Mutating a nanobody against a cytochrome c7-like protein

The target is a cytochrome c7-like domain-containing protein from an Acidobacteriota bacterium.

Target sequence: MHLPQAWTFAPLCISLAGLLFAQACARRDVAQPIAFPHRVHAEKKIRCTFCHAGAERNSQATLPSVTLCMSCHSVVKADAPEIVKVKSYLDSKTEIPWRRIYRLDPEAEVFFNHHRHAAAAVPCATCHGDVASRDVLVREVNLEMGFCVRCHRAAQAKFRDARLASDCATCHR

Starting nanobody, numbered sequentially rather than by an antibody scheme: EVQLVESGGGLVQTGDSLRLSCAASGSISSINSMAWFRQAPGKQRELVARVINDDFTIYADFAKVRFTISRDTAKQTVYLQMSSLRPEDTAVYYCAVTEGRPEYWGQGTQVTVSS

Structure prediction before any mutation:
């Protein structure tokens, strides 16, 4: 009599618990004061620089004011719960306290300039990920020193002097 | 700095049509939106219509049927085609442009609709 080898599935619950725990540890959600879906605004073909006006002109890409939000939302979905919250910031003359998802460590002493990267036609998604498809933003790209240096070395020809692409003073002054 | 030149206002009869124009000039790198506002005597200024970028349009409820906003990006000019005008449309109409911050305003053009 040959006894069939029985495969036991007894560890299935442990494996599922491990997967859920690992998935929870990998989450990078940041709760925002307003649930702002970039996807919906991108589907309307609203340019990034309509809200982030500093990205083409300044070193900082700036955040939109509540006044800018209400320039449309005074007549578009004005009674939606999230728009009522945006209006409350306008009425109280306060700005939305957005949590910053992308920020360089101030101790790194890096002087970043959005204007120069915009002028070089670097896509926003290269540094920020696929923001246009997101309902909730997370940090999708690790902007460590190696990220910058790798891109600068590949783009040496865009520099006035190719040696400047990875020169310490280019970023750190 | 952006300069705005408005034209096309005037006195018209009930049921007439009128086309307002506003040309933007000066230090213009990227105009993100152009809009028309109006202010009747004793009332607050109110949005009539806005165009974002080239073709995304927003209208106040009173304007949705009778008014059309459009933009000529090459000329940096915004138009307001107003049809079936009524005495309650009598107001000063202001052009506004947004290039980020701040918002720039024209001096306004008077529209008067007589019965």
């Amino acid at each position: 009599m040959h006894l069939p080898q029985a495969w036991t599935f007894a560890p299935l619950c442990i494996s599922l618990a491990g997967l859920l725990f690992a998935q929870a540890c990998a989450r990078r959600d940041v709760a925002q004061p307003i649930a702002f879906p970039h996807r919906v605004h991108a589907e309307k073909k609203i340019r990034c620089t309509f809200c982030h006006a500093g990205a083409e002109r300044n070193s900082q890409a700036t955040l939109p004011s509540v006044t800018l939000c209400m320039s449309c939302h005074s007549v578009v979905k004005a009674d939606a719960p999230e728009i009522v919250k945006v209006k409350s910031y306008l009425d109280s003359k306060t700005e939305i306290p957005w949590r910053r998802i992308y920020r360089l460590d101030p101790e790194a002493e890096v002087f970043f300039n959005h204007h120069r990267h915009a002028a070089a036609a670097v896509p926003c998604a290269t540094c920020h990920g696929d923001v246009a498809s997101r309902d909730v933003l997370v940090r999708e790209v690790n902007l460590e020193m190696g990220f910058c240096v790798r891109c600068h070395r590949a783009a040496q020809a865009k520099f006035r002097d190719a040696r400047l692409a990875s020169d310490c003073a280019t970023c750190h002054r | 700095e952006v300069q705005l030149v408005e034209s096309g206002g005037g006195l018209v009869q009930t049921g007439d049509s009128l086309r307002l124009s506003c040309a933007a000039s000066g230090s213009i790198s990227s105009i993100n939106s152009m809009a028309w506002f109006r202010q009747a005597p004793g009332k607050q200024r109110e949005l009539v219509a806005r165009v974002i970028n080239d073709d995304f349009t927003i209208y106040a409820d009173f304007a949705k049927v009778r008014f059309t906003i459009s933009r000529d990006t090459a000329k940096q000019t915004v138009y307001l085609q107003m049809s079936s005008l009524r005495p309650e449309d009598t107001a000063v109409y202001y052009c506004a442009v947004t290039e980020g911050r701040p918002e720039y305003w024209g001096q306004g053009t008077q529209v008067t609709v007589s019965s």

All structures and binding outcomes here are computed estimates, and none has been measured.

1. Problem: Do Asn32Pro in CDR1 and Arg101Gln in CDR3 weaken the predicted interaction between the starting binder and the target? Solution: No, the modelled interaction tightens. The starting design has no reliable placement on the target. In the mutant, Pro32 rests against the target's helical Phe50, and Gln101 hydrogen-bonds to Ser65 in a target loop. Proline offers a nonpolar ring to the aromatic side chain, while glutamine replaces a positive charge with a neutral amide. Either could help, since they arrive together. This mutant becomes the template, the best design so far and the basis for further mutations.

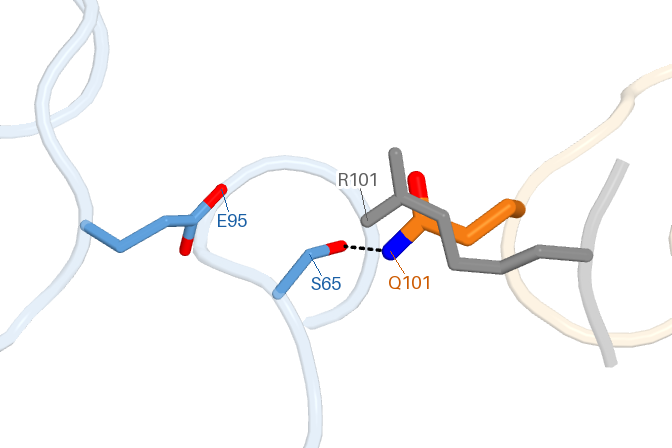
Arg101Gln near the target's Ser65 and Glu95, with the old side chain gray, the new one orange and target residues blue. Dashes in these pictures mark polar contacts in a single prediction; some don't hold up in repeat predictions, and the text doesn't count them.

2. Problem: Could you tell me whether Ser29Lys, in CDR1, tends to improve or spoil predicted binding? Solution: It seems to do neither. The binder's Ser29 only grazes the target's Arg57, and Lys29 finds no lasting partner. The position probably lies at the rim of the interface, where a long, charged side chain can stay in water. The template is unchanged.

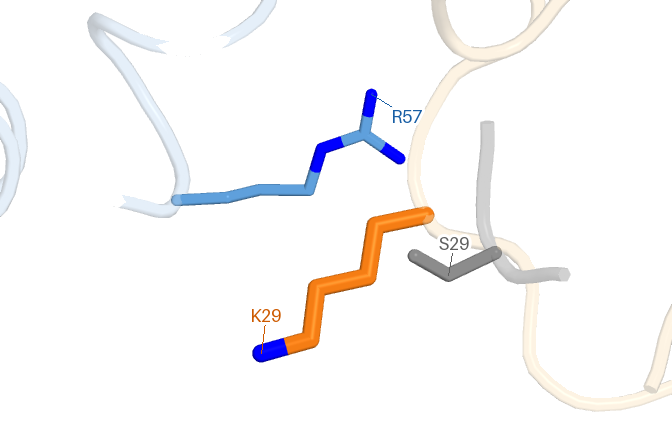
Ser29Lys with the target's Arg57.

3. Problem: What happens to modelled binding when the binder carries Phe56Asp in CDR2? Solution: It probably deteriorates sharply. The template's Phe56 lies against the target's Lys44 and Ile46, whereas the mutant cannot be placed with confidence. An acid might look attractive beside a lysine, but lysine's stem and isoleucine both offer hydrocarbon surface, which a short, charged aspartate is likely to cover poorly. Phe56 stays.

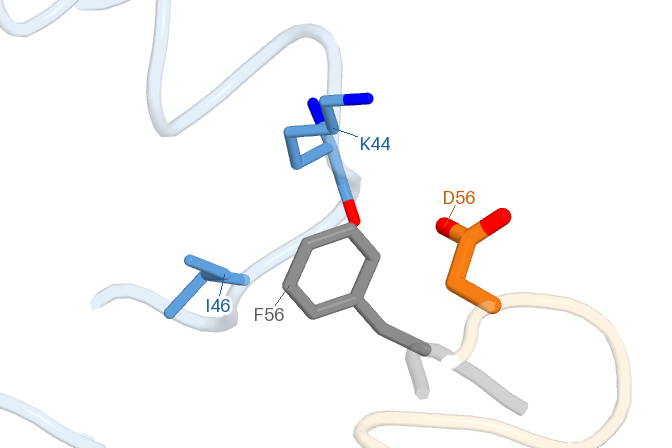
Phe56Asp with the target's Lys44 and Ile46.

4. Problem: What verdict would you give Phe56Tyr in CDR2 together with Gly100Arg in CDR3? Solution: Neutral; predicted binding is flat. Tyr56 still leans on the target's Lys44 but no longer on Ile46. Gly100 only brushes the target's Leu68, while Arg100 reaches its Ala53. Elsewhere, the binder's Arg50 settles against the target's Ser71. Keeping an aromatic ring may explain why this mutant fares better than the aspartate one, but the new contacts bring no net gain. Neither mutation is kept.

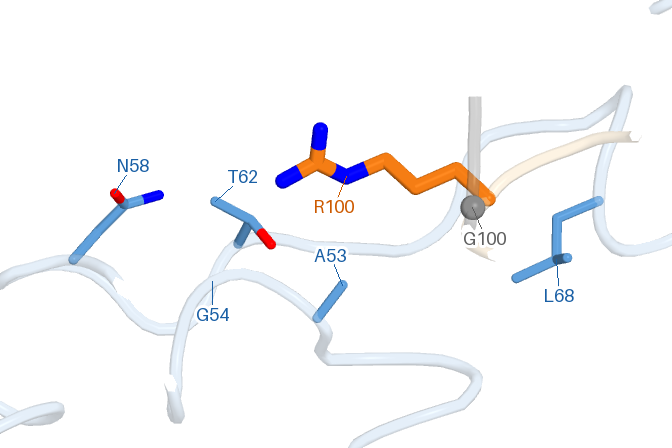
Gly100Arg with the target's Ala53, Gly54, Asn58, Thr62 and Leu68.

5. Problem: Is the mutant with Tyr59Phe in CDR2 and Gly100Asn in CDR3 predicted to bind more tightly than the template? Solution: No, computed binding is essentially unchanged. Binder residue 59 skims the target's Val75 with or without its hydroxyl, which suggests that the group does little. Asn100 meets the target's Ala53, as arginine did, and the binder's Arg50 again meets the target's Ser71. Position 100 seems to accept quite different polar side chains without benefiting from them. The template stands.

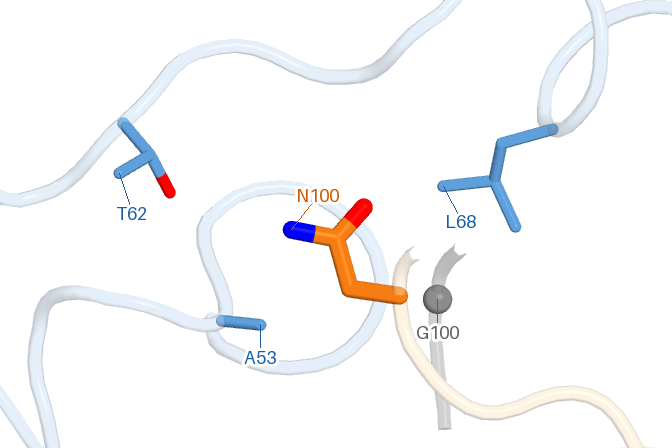
Gly100Asn with the target's Ala53, Thr62 and Leu68.

6. Problem: Before I order Pro32Asn in CDR1 with Gln101Ser in CDR3, are they expected to hurt binding? Solution: No, the prediction is essentially neutral. The restored Asn32 keeps proline's contact with the target's Phe50 and adds a hydrogen bond to its Arg47. Ser101 gives up glutamine's bond to the target's Ser65 and just grazes Arg57, while the binder's Arg50 again packs against the target's Ser71. Neither Pro32 nor Gln101 appears essential, so the first mutant may have gained mainly by shedding Arg101, although no single mutation tests this. The template keeps Pro32 and Gln101.

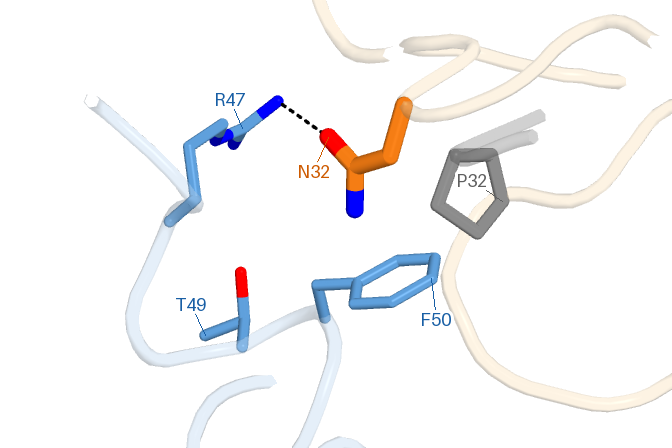
Pro32Asn with the target's Arg47, Thr49 and Phe50.

7. Problem: Does Ile52Lys, in CDR2, weaken the predicted interaction? Solution: Yes, it weakens it greatly. The binder's Ile52 packs against the target's Phe50, and with lysine there the model finds no convincing arrangement of the two proteins. A branched hydrocarbon suits an aromatic neighbour. Lysine probably loses that fit and brings a charge that is costly to shield from water. Ile52 is retained.

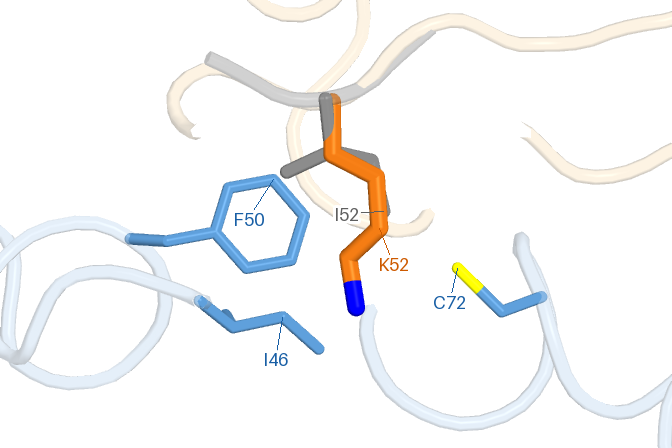
Ile52Lys, laid onto the template's pose, with the target's Ile46, Phe50 and Cys72.

8. Problem: Would you say that Ile58Leu in CDR2 with Gly100Leu in CDR3 tends to improve or spoil predicted binding? Solution: The pair tends to spoil it. In the template, Ile58 sits against the target's Cys72 and Val76, and Gly100 is only just in reach of its Leu68. The mutant has no dependable pose. Leucine is as hydrophobic as isoleucine but branches farther from the backbone, so it may fit position 58 less well. Position 100 has tolerated larger residues, but only polar ones, so Leu100 could also be responsible. Both mutations are dropped.

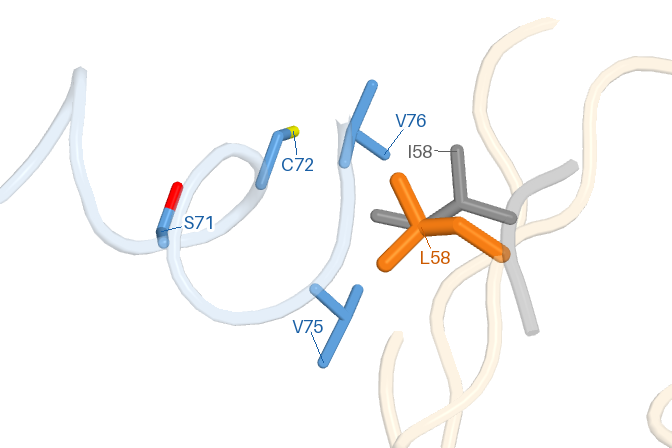
Ile58Leu with the target's Ser71, Cys72, Val75 and Val76.

9. Problem: What happens to computed binding when CDR2 carries Asn53Arg and Phe56Arg? Solution: It probably falls steeply. The template's Asn53 hydrogen-bonds to the backbone of the target's Lys45, and Phe56 covers the target's Lys44 and Ile46. With both arginines, no trustworthy pose remains. This stretch of the target is already rich in positive charge, from Lys44, Lys45 and Arg47, so repulsion is a plausible cause, as is lost packing. The effect cannot be divided between the mutations, and neither is carried forward.

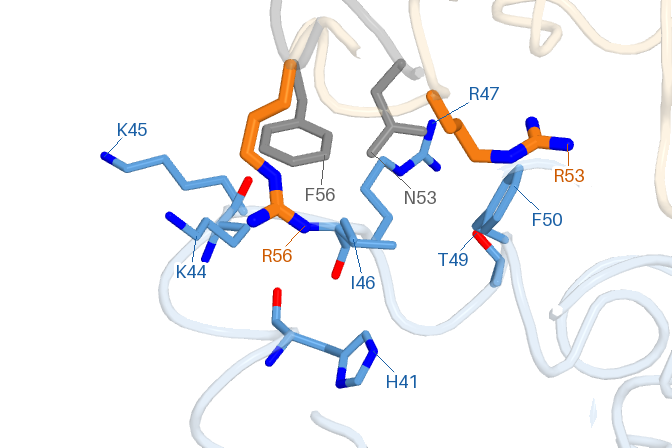
Asn53Arg and Phe56Arg, laid onto the template's pose, with target residues including Lys44, Lys45, Ile46 and Arg47.

10. Problem: What is your verdict on Ile58Arg in CDR2? Solution: Strongly unfavourable; predicted binding goes far down. The binder's Ile58 nestles against the target's Cys72, in a helix, and Val76, in the loop beyond it. The arginine mutant cannot be positioned reliably. These small, nonpolar neighbours probably favour a compact hydrophobic partner over a long, charged one, which also fits the poorer result of the mutant containing Leu58. The template keeps Ile58.

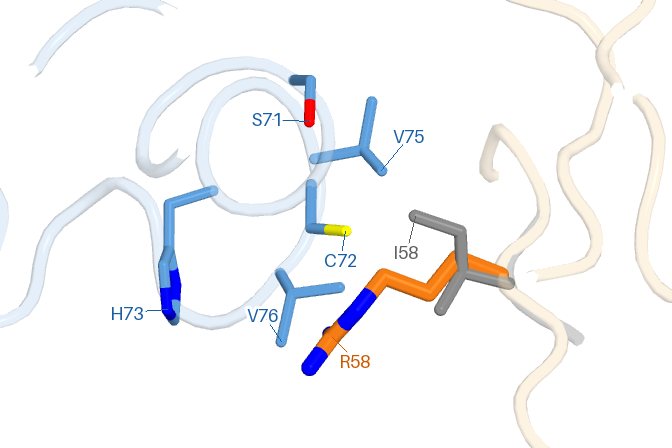
Ile58Arg, laid onto the template's pose, with the target's Ser71, Cys72, His73, Val75 and Val76.

11. Problem: Is the Asn53Gln mutant, altered in CDR2, expected to bind more tightly than the template? Solution: Yes, it is predicted to bind much more tightly. Asn53 hydrogen-bonds to the backbone of the target's Lys45. Gln53 keeps that bond, adds one to the backbone of Arg47, and packs against the target's Ile46, Arg47 and Phe50. The extra methylene apparently lets the same neutral amide reach farther along the loop. Around it, the binder's Asp54 forms a salt bridge with the target's Arg47 and its Arg50 meets the target's Ser71, while Pro32 leaves the target's Phe50. This mutant becomes the template.

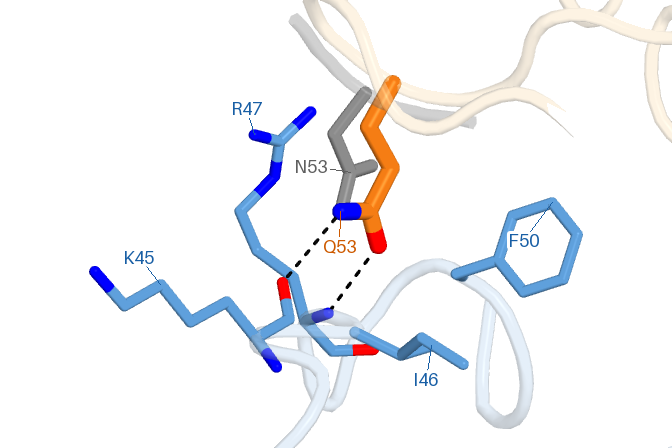
Asn53Gln with the target's Lys45, Ile46, Arg47 and Phe50.

12. Problem: Before Ser29Arg in CDR1 and Ile52Ser in CDR2 go on the order sheet, do they hurt modelled binding? Solution: Yes, it suffers badly. The binder shifts to a different pose. Ile52's packing on the target's Phe50 is gone, and Ser52 merely brushes the target's Lys44 and Lys45. Arg29 has no stable partner, where serine grazed the target's Arg57. Since lysine was tolerated at 29 but not at 52, losing the hydrophobic Ile52 is the likelier cause, though this pair does not prove it. Neither mutation is kept.

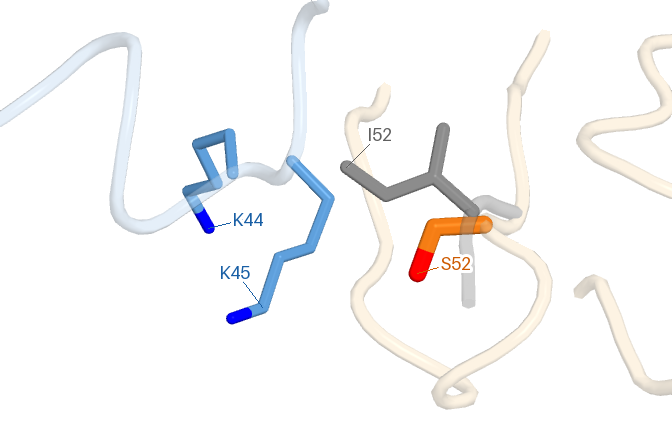
Ile52Ser, with the template laid onto the mutant's pose, beside the target's Lys44 and Lys45.

13. Problem: Do Ile31Gln in CDR1 and Glu99Asp in CDR3 weaken the computed interaction? Solution: Yes, they weaken it. Ile31 has no regular target contact, and Gln31 only skims the target's Arg47. The shorter Asp99 loses glutamate's faint contact with the target's Arg57. The binder's Gln53 also loses its hydrogen bond to the backbone of the target's Arg47. That indirect loss may matter most, but the contacts do not show which mutation causes it. The template is unchanged.

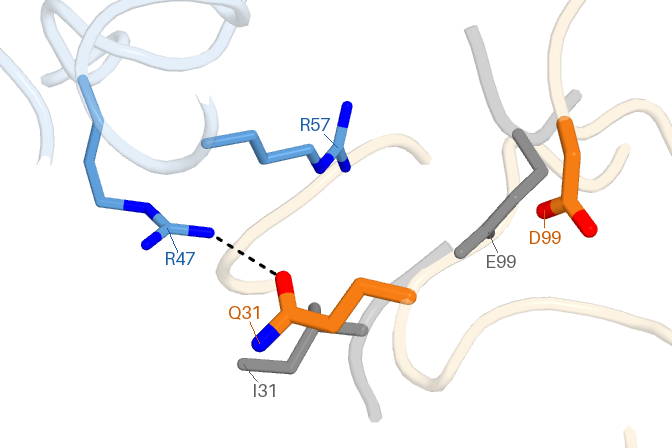
Glu99Asp and Ile31Gln with the target's Arg47 and Arg57.

14. Problem: Please tell me whether Asp54Glu with Phe56Ile, both in CDR2, tends to improve or spoil predicted binding. Solution: The pair tends to improve it. Glu54 preserves aspartate's salt bridge to the target's Arg47, using a longer side chain. In the current template Phe56 packs only on the target's Lys44, whereas Ile56 packs on its Ile46. A more relaxed salt bridge or a closer hydrophobic fit could explain the gain, and neither mutation is tested alone. Both enter the template.

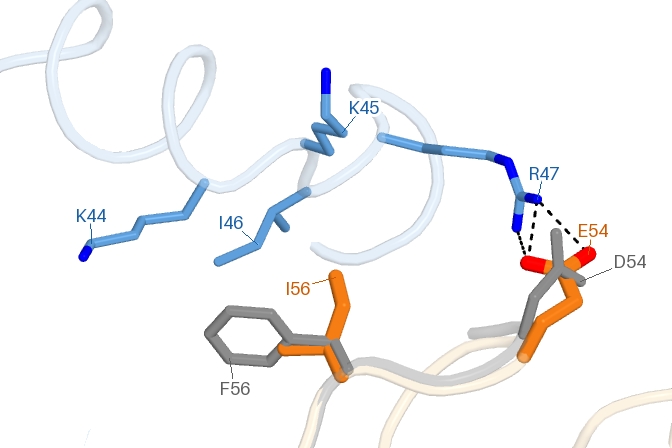
Phe56Ile and Asp54Glu with the target's Lys44, Lys45, Ile46 and Arg47.

15. Problem: What happens to predicted binding when the binder carries Pro102Arg in CDR3? Solution: It probably stays level. Neither proline nor arginine makes a persistent contact with the target, so the added charge likely remains in solvent. Pro102 stays.

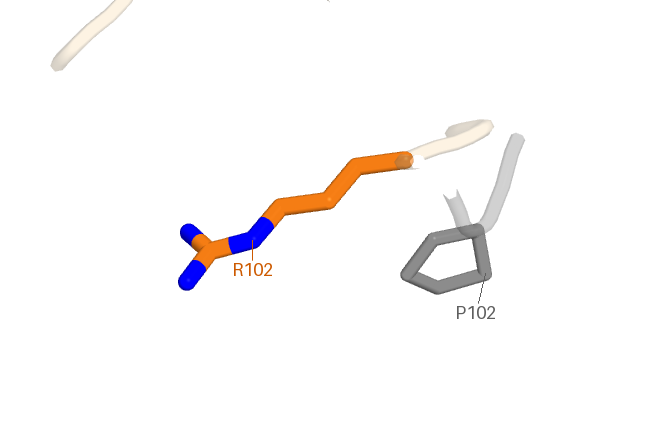
Pro102Arg, with no target residue close enough to be drawn.

The best design overall is mutant 14, which carries Asn32Pro, Asn53Gln, Asp54Glu, Phe56Ile and Arg101Gln. It has a confidently modelled interface and is predicted to bind far better than the starting nanobody.

Final sequence: EVQLVESGGGLVQTGDSLRLSCAASGSISSIPSMAWFRQAPGKQRELVARVIQEDITIYADFAKVRFTISRDTAKQTVYLQMSSLRPEDTAVYYCAVTEGQPEYWGQGTQVTVSS

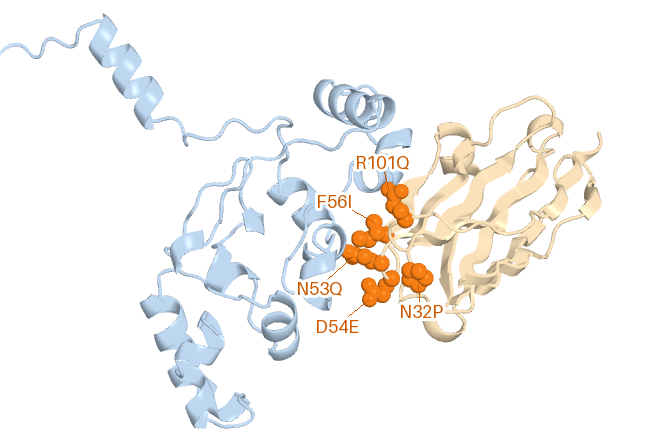
The final complex, with the target pale blue, the binder pale orange and the side chains that differ from the start as orange spheres.

The predictions favour an interface carried by CDR2. Along the target's Lys45 to Arg47 loop, they favour glutamine at binder position 53 for backbone hydrogen bonds and an acid at 54 to pair with Arg47. They also favour hydrophobic side chains at 52, against the target's Ile46 and Phe50, at 56, against Ile46, and at 58, against Cys72 and Val76, with isoleucine at each in the best design. The binder's Arg50 bonds to the backbone of the target's Ser71 and its framework Leu47 packs on Val75, though neither is tested by mutation.

The models disfavour charge at binder positions 52, 56 and 58 and, less certainly, serine at 52, leucine at 58, arginine at 53 or 101, and changes that disturb Gln53's backbone bonds. The mutations tried at 29, 59, 100 and 102 offer no predicted gain.